Changing a nanobody's side chains against a YopX domain protein

A protein surface built mostly from strands poses a mixed chemical problem: charged, polar and greasy side chains lie close together, and a binder must cover the greasy ones without leaving a buried charge unpartnered. The target here, a YopX protein domain-containing protein from Bacillales, presented such a site to a 124-residue nanobody. All structures, and all judgements of whether a change helped, hurt or preserved binding, were computed rather than measured.

Target sequence: MIKNGNYCIFKGEEYEMTEDMDGNLLILTDNPLSIKEGFIDRFNSKVFSKIVTPHEITNCYSIRTKGKLDGKVVNISKETTDQYYIGTSDSIIAQELGLEQTDKYYYDKWIPKDQVEVFEEKIDIKF

Starting nanobody: QVQLQESGGGLVQAGGSLRLSCAASGRTFLIQSMGWFRQAPGKEREFVAAVDRFKGGTYYADSVKGRFTISRDNAKNTVFLQMNSLKPEDTAVYYCAGFSSVSFPFLEGDVSYWGKGTQVTVSS

The two are predicted to dock like this:
Amino acid sequence: MIKNGNYCIFKGEEYEMTEDMDGNLLILTDNPLSIKEGFIDRFNSKVFSKIVTPHEITNCYSIRTKGKLDGKVVNISKETTDQYYIGTSDSIIAQELGLEQTDKYYYDKWIPKDQVEVFEEKIDIKF
Amino acid sequence: QVQLQESGGGLVQAGGSLRLSCAASGRTFLIQSMGWFRQAPGKEREFVAAVDRFKGGTYYADSVKGRFTISRDNAKNTVFLQMNSLKPEDTAVYYCAGFSSVSFPFLEGDVSYWGKGTQVTVSS
Repeated sequence: MIKNGNYCIFKGEEYEMTEDMDGNLLILTDNPLSIKEGFIDRFNSKVFSKIVTPHEITNCYSIRTKGKLDGKVVNISKETTDQYYIGTSDSIIAQELGLEQTDKYYYDKWIPKDQVEVFEEKIDIKF
Repeated sequence: QVQLQESGGGLVQAGGSLRLSCAASGRTFLIQSMGWFRQAPGKEREFVAAVDRFKGGTYYADSVKGRFTISRDNAKNTVFLQMNSLKPEDTAVYYCAGFSSVSFPFLEGDVSYWGKGTQVTVSS
């Protein structure tokens, strides 16, 4: 599973963390059993959320999932069962890896998972 | 609740320099990338530059590469755009933009937080 976002620990478990339109801090999960813990499907999306205060969470961090291909570091933004969607804004790396320009500022391509060494970069967040 | 405030715009002669600042306040830890878009009169708003929280994360539109430098002071939650060798075609309202999610490329539609904008005018 690709992790790209902000995360925190709530009651010993990792959750993705965001903010709603009213400025409330939200934690998110796709686990329907979370309803027992006061999560609700606010958006009818099968994504369950709970409004929390900073006091209720610990160990907050950002994760970016990246890949290494032919000695080059790329971003990984999506996946299928057997492929990663890799990309970069660096035109030299893009040329060397054969990526296609799909936007004015970005080059990307679907690539088989077995060609990419996946790793995460993590930055701690302090409230 | 995140708020972005630009400063540093103004009038400058071609070939001159300006430095824009954008200070973020509120739950700034939600911002993973910050950057700048600009809108010239009669044109659509376009990406200029962005800086990411993660290593290797500076990005530039081709039209500004080599002339503009983006940087970030994480302790102050502030992003700077150093604009050198300014041209009349750089005249625009410059908007600070904050992204709360990882979005590549930096699309206008994915911006989570906008500043009010600051005018940059480059005279010939």

Numbering runs sequentially along each chain, not by an antibody scheme. Each variant was made from the current lead, the best design up to that point, and compared with it.

The first variant put leucine in place of Phe54 in CDR2, the second binding loop, and the modelled interaction became far weaker. The phenylalanine had rested against the target's Ser62, Ile63, Arg64, Glu121, Lys122 and Ile123. The variant could not be placed reliably, so one can only infer that, in this background, leucine left too much of that patch uncovered.

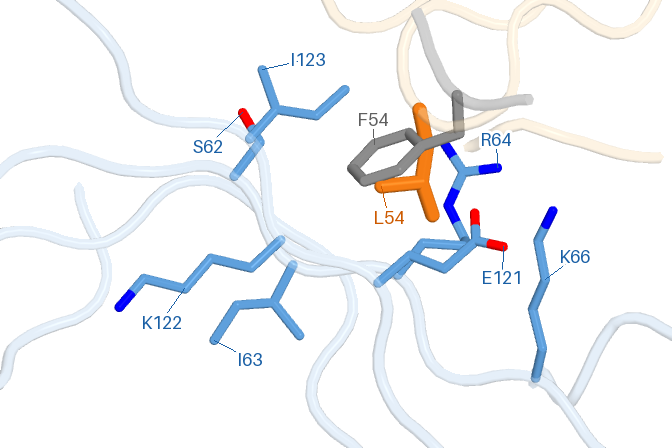
Leucine in place of Phe54, overlaid on the earlier pose near target Arg64, Glu121 and Ile123, with the old side chain gray, the new one orange and target residues blue. Throughout, dashed lines are the polar contacts of just the one model drawn; the text goes by what most predictions agree on, which may be fewer bonds.

Tyrosine in place of Ser33, in CDR1, gave a far poorer predicted binder. The serine had made no lasting target contact, and the variant's pose was uncertain. There may have been no room for a ring.

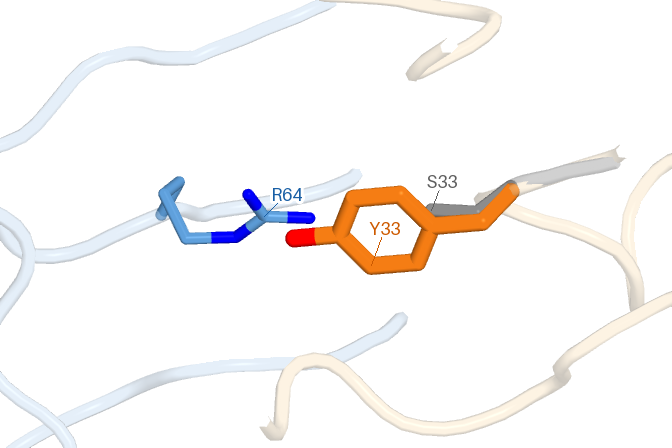
Tyrosine in place of Ser33, overlaid on the earlier pose near target Arg64.

The next variant combined tyrosine in place of Arg53 (CDR2) with valine in place of Phe104 (CDR3). The predicted effect was strongly negative. Arg53 had hydrogen-bonded to target Ser62 and touched Ile123, while Phe104 had lain against target Arg64, Asn75 and Tyr106. With simultaneous changes and no dependable pose, neither could be blamed individually.

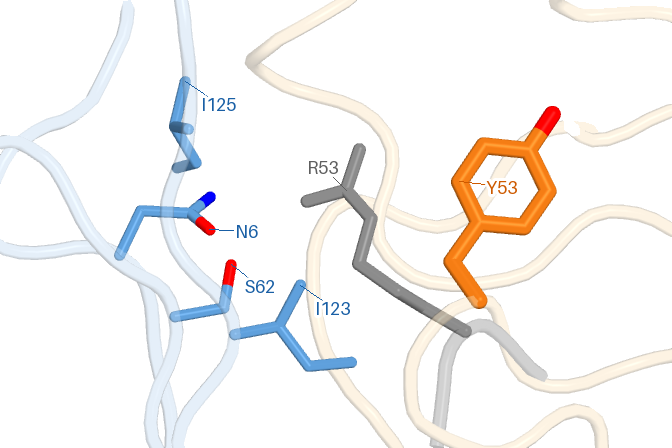
Tyrosine in place of Arg53, overlaid on the earlier pose near target Ser62 and Ile123.

With tyrosine in place of Phe54, the modelled interaction was far weaker. No trustworthy pose emerged. Tyrosine adds only a hydroxyl, which perhaps crowded the patch around target Ile63 and Ile123 or was buried there without a partner.

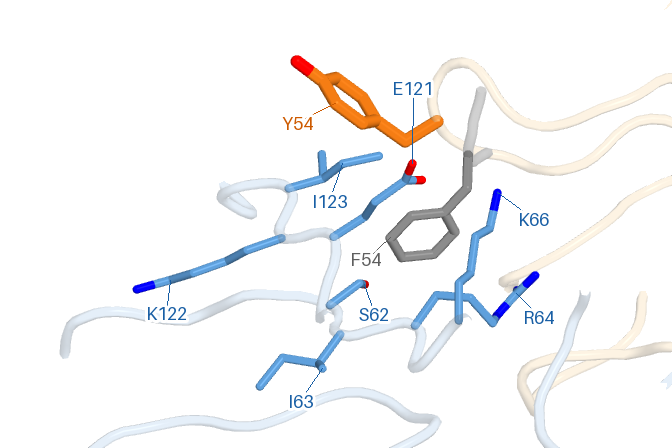
Tyrosine in place of Phe54, overlaid on the earlier pose near target Ile63, Glu121 and Ile123.

Histidine in place of Lys55 (CDR2), together with arginine in place of Ser101 (CDR3), produced a far better predicted binder. Lys55 had made a backbone hydrogen bond with target Lys66; histidine instead lay against target Glu121 and hydrogen-bonded to it. Ser101 had lacked a steady partner, whereas the long, positive arginine formed a salt bridge with target Glu16 and a hydrogen bond to the backbone of Asn4. Both changes engaged acidic residues, a plausible source of the gain, although this variant could not separate their shares. Both were carried forward.

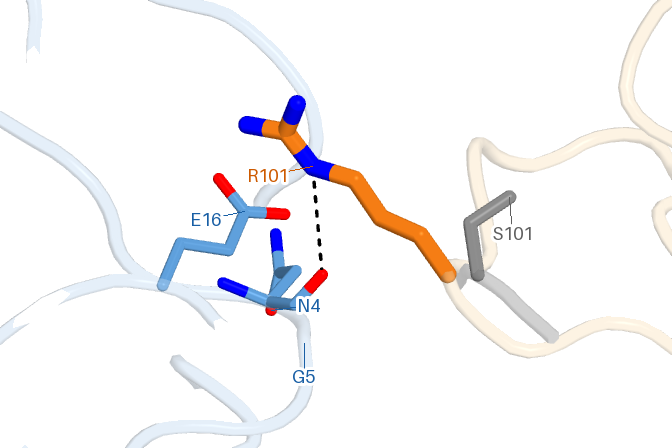
Arginine in place of Ser101, with target Asn4, Gly5 and Glu16.

Arginine in place of Pro105, in CDR3, strengthened the modelled interaction. Proline had touched target Tyr105 and Tyr106. Arginine kept the Tyr106 contact, hydrogen-bonded to target Thr102 and formed salt bridges with Asp103 and Asp108. Matching this acidic patch apparently outweighed the loss of contact between the binder's Phe106 and target Tyr105. The variant became the current lead.

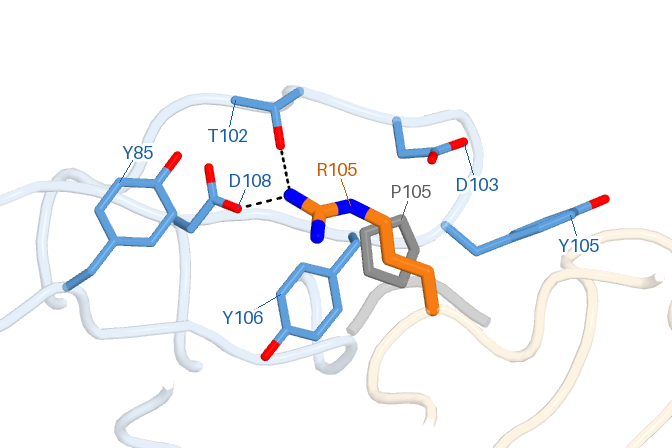
Arginine in place of Pro105, with target Thr102, Asp103, Tyr106 and Asp108.

Serine in place of Phe29, in CDR1, left predicted binding about the same. The ring had leaned on target Ile125 and Phe127, which serine only grazed. The binder's Arg27 and Leu30 picked up contact with Phe127, possibly compensating. The current lead kept its phenylalanine.

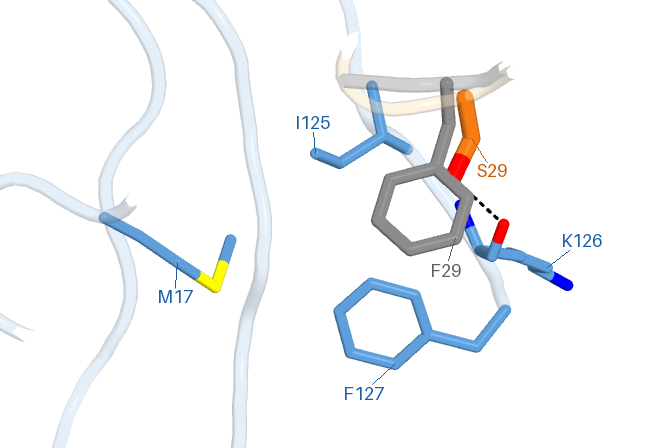
Serine in place of Phe29, with target Ile125, Lys126 and Phe127.

For tyrosine in place of Asp52, in CDR2, the predicted effect was strongly negative. Aspartate had formed a salt bridge with target Arg64. The variant adopted a different pose, with the tyrosine against target Phe43, suggesting that the lost charge pair, the added bulk or both had unsettled the original arrangement.

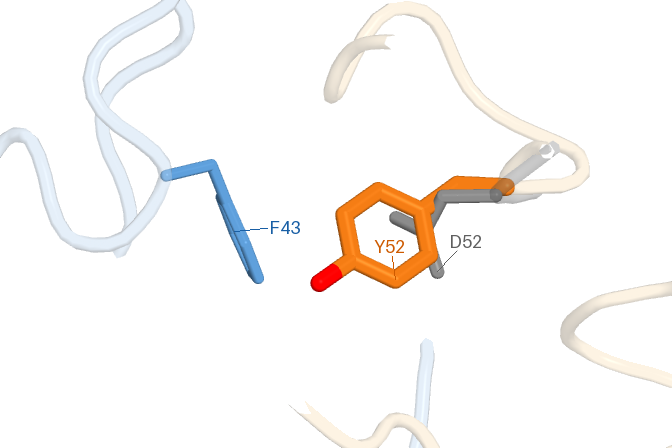
Tyrosine in place of Asp52 near target Phe43, with the old binder overlaid on the new pose.

Tyrosine in place of Val102, in CDR3, made a far poorer predicted binder. It retained valine's contacts with target Asn4 and Arg64 and even added a hydrogen bond to Asn75, while the binder's Phe104 lost touch with target Asn4. These contacts did not explain so large a drop; an extra hydrogen bond was no guarantee of improvement.

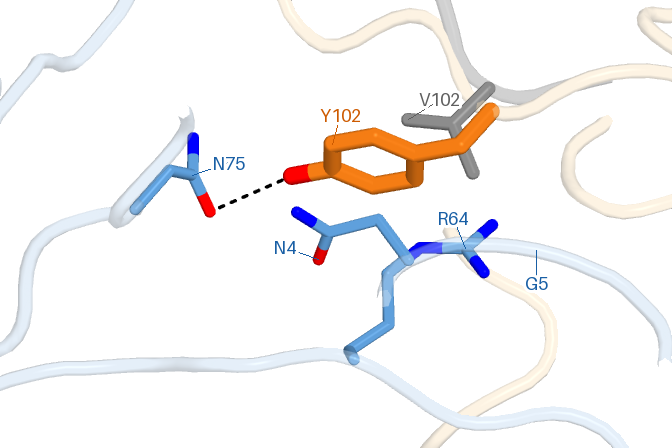
Tyrosine in place of Val102, with target Asn4, Arg64 and Asn75.

Tyrosine in place of Phe99, also in CDR3, had a positive predicted effect. Neither residue touched the target consistently. Elsewhere, the binder's Gln32 and Asp62 gained backbone hydrogen bonds with target Arg64 and Tyr105 respectively, and its Arg101 reached target Leu28. The benefit may therefore have been indirect, through the way the loops sat. Tyr99 joined the current lead.

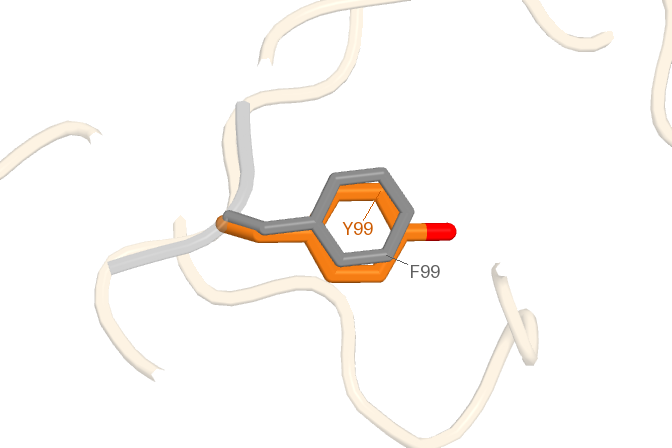
Tyrosine in place of Phe99, with no target residue near enough to draw.

With phenylalanine in place of Tyr59, in CDR2, the modelled interaction was essentially unchanged. Either ring rested on target Ser89, so the hydroxyl seemed to contribute little. The change was not kept.

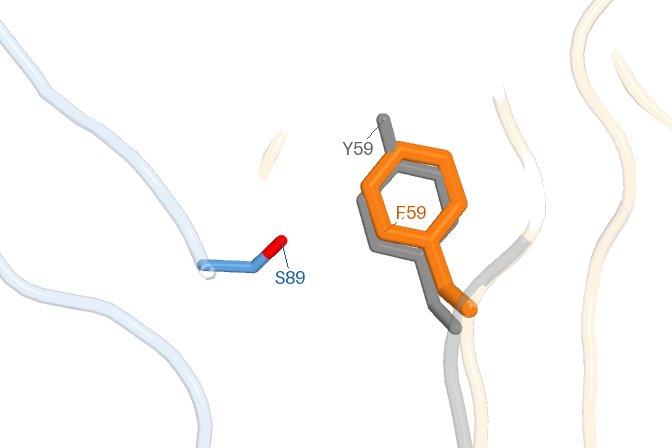
Phenylalanine in place of Tyr59, with target Ser89.

Serine in place of Arg101 restored the starting residue in CDR3, and the modelled interaction weakened. The salt bridge with target Glu16 and the contact with Leu28 disappeared, as did backbone hydrogen bonds elsewhere, and serine found no regular partner. By isolating one member of the earlier pair, this reversal indicated that the arginine contributed in its own right. Arg101 stayed.

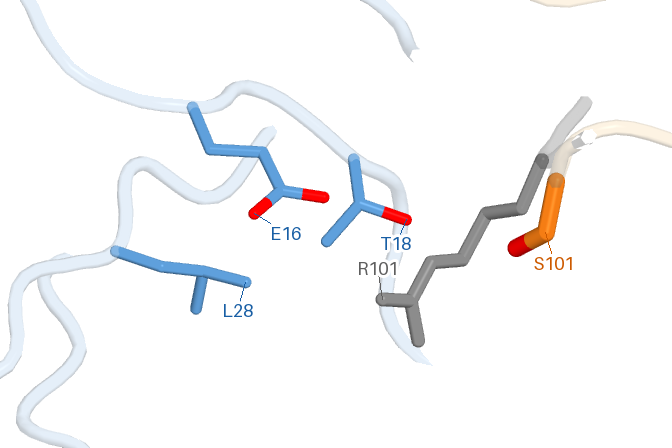
Serine in place of Arg101, with target Glu16, Thr18 and Leu28.

Leucine in place of Phe54 was then tried on the current lead, and it gave a better predicted binder. Of the ring's broad target patch, leucine touched only Ile123. However, the binder's neighbouring His55, absent in the first attempt, now covered most of that patch and gained a hydrogen bond to target Ser62. Histidine may have made the ring dispensable, though the other accumulated changes could also have mattered. The same change had thus given opposite results in different backgrounds. Leu54 was carried forward.

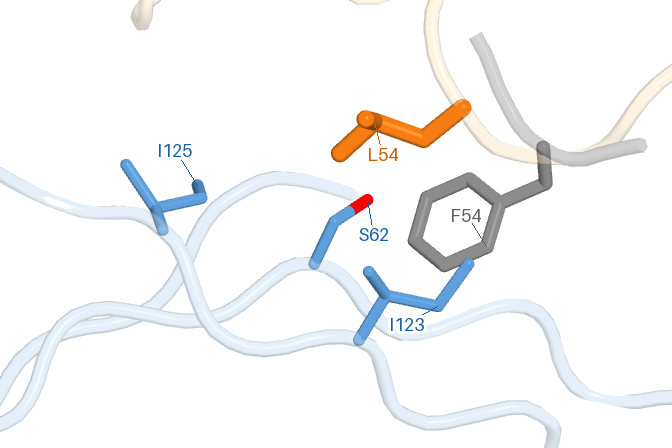
Leucine in place of Phe54 near target Ser62, Ile123 and Ile125, with the old binder overlaid on the new pose.

Glutamine in place of Leu30, in CDR1, greatly weakened the modelled interaction. Leucine had nestled among target Met17, Thr18, Glu19 and Leu25, with a backbone hydrogen bond to Asn6. Glutamine hydrogen-bonded to Thr18 but gave up Met17, Leu25 and Asn6. The new polar bond was probably poor compensation for lost hydrophobic burial.

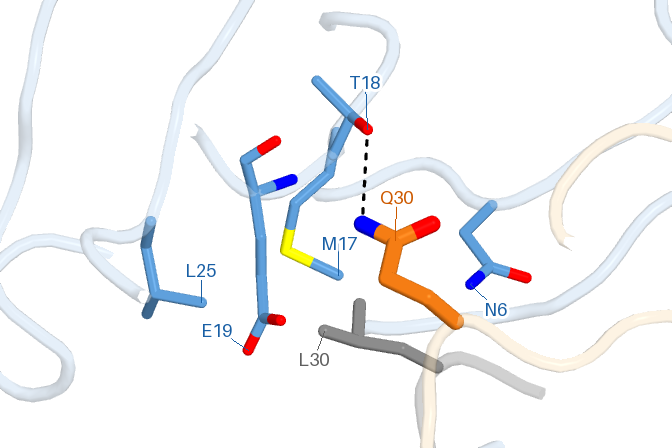
Glutamine in place of Leu30, with target Met17, Thr18, Glu19 and Leu25.

Glycine in place of His55, in CDR2, had a strongly negative predicted effect. Histidine had hydrogen-bonded to target Ser62 and Glu121 while also covering Ile63, Arg64 and Ile123; glycine merely brushed Glu121. With no ring at binder position 54 or 55, the patch was presumably left bare, and glycine may also have loosened the loop.

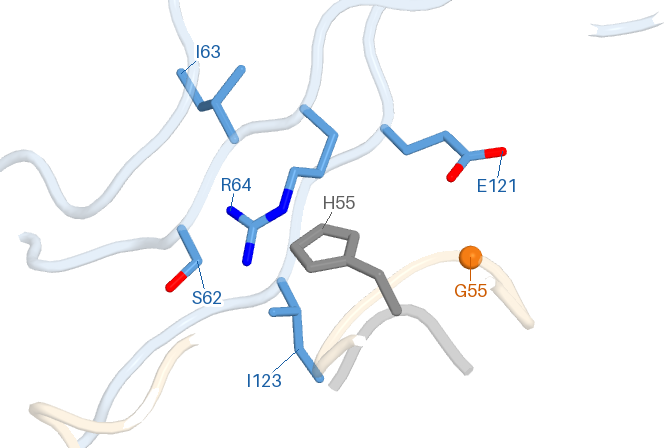
Glycine in place of His55, with target Ser62, Arg64, Glu121 and Ile123.

The best design overall carried Leu54, His55, Tyr99, Arg101 and Arg105. It was a far better predicted binder than the starting nanobody, with a confidently modelled interface.

Final nanobody: QVQLQESGGGLVQAGGSLRLSCAASGRTFLIQSMGWFRQAPGKEREFVAAVDRLHGGTYYADSVKGRFTISRDNAKNTVFLQMNSLKPEDTAVYYCAGYSRVSFRFLEGDVSYWGKGTQVTVSS

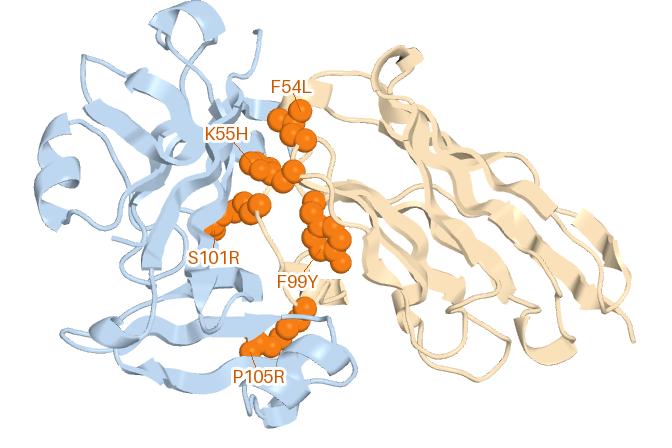
The whole final complex, with the target pale blue, the binder pale orange and side chains that differ from the start as orange spheres.

For this target, the predictions favored matched charges: arginine at binder position 101 facing target Glu16, arginine at 105 facing target Asp103 and Asp108, and aspartate at 52 facing target Arg64. They favored a hydrophobic residue at 30 against target Met17 and Leu25, and a ring over the patch around target Ser62, Glu121 and Ile123, best supplied by a hydrogen-bonding histidine at 55 beside leucine at 54. Tyrosine was preferred at 99 despite lacking steady target contact, while the ring at 29 and the hydroxyl at 59 appeared optional. Within the binder, the predictions argued against tyrosine at 33, 52, 54 or 102, glutamine at 30, glycine at 55, the pairing of tyrosine at 53 with valine at 104, and shrinking position 54 when no neighbour could cover the surface it left.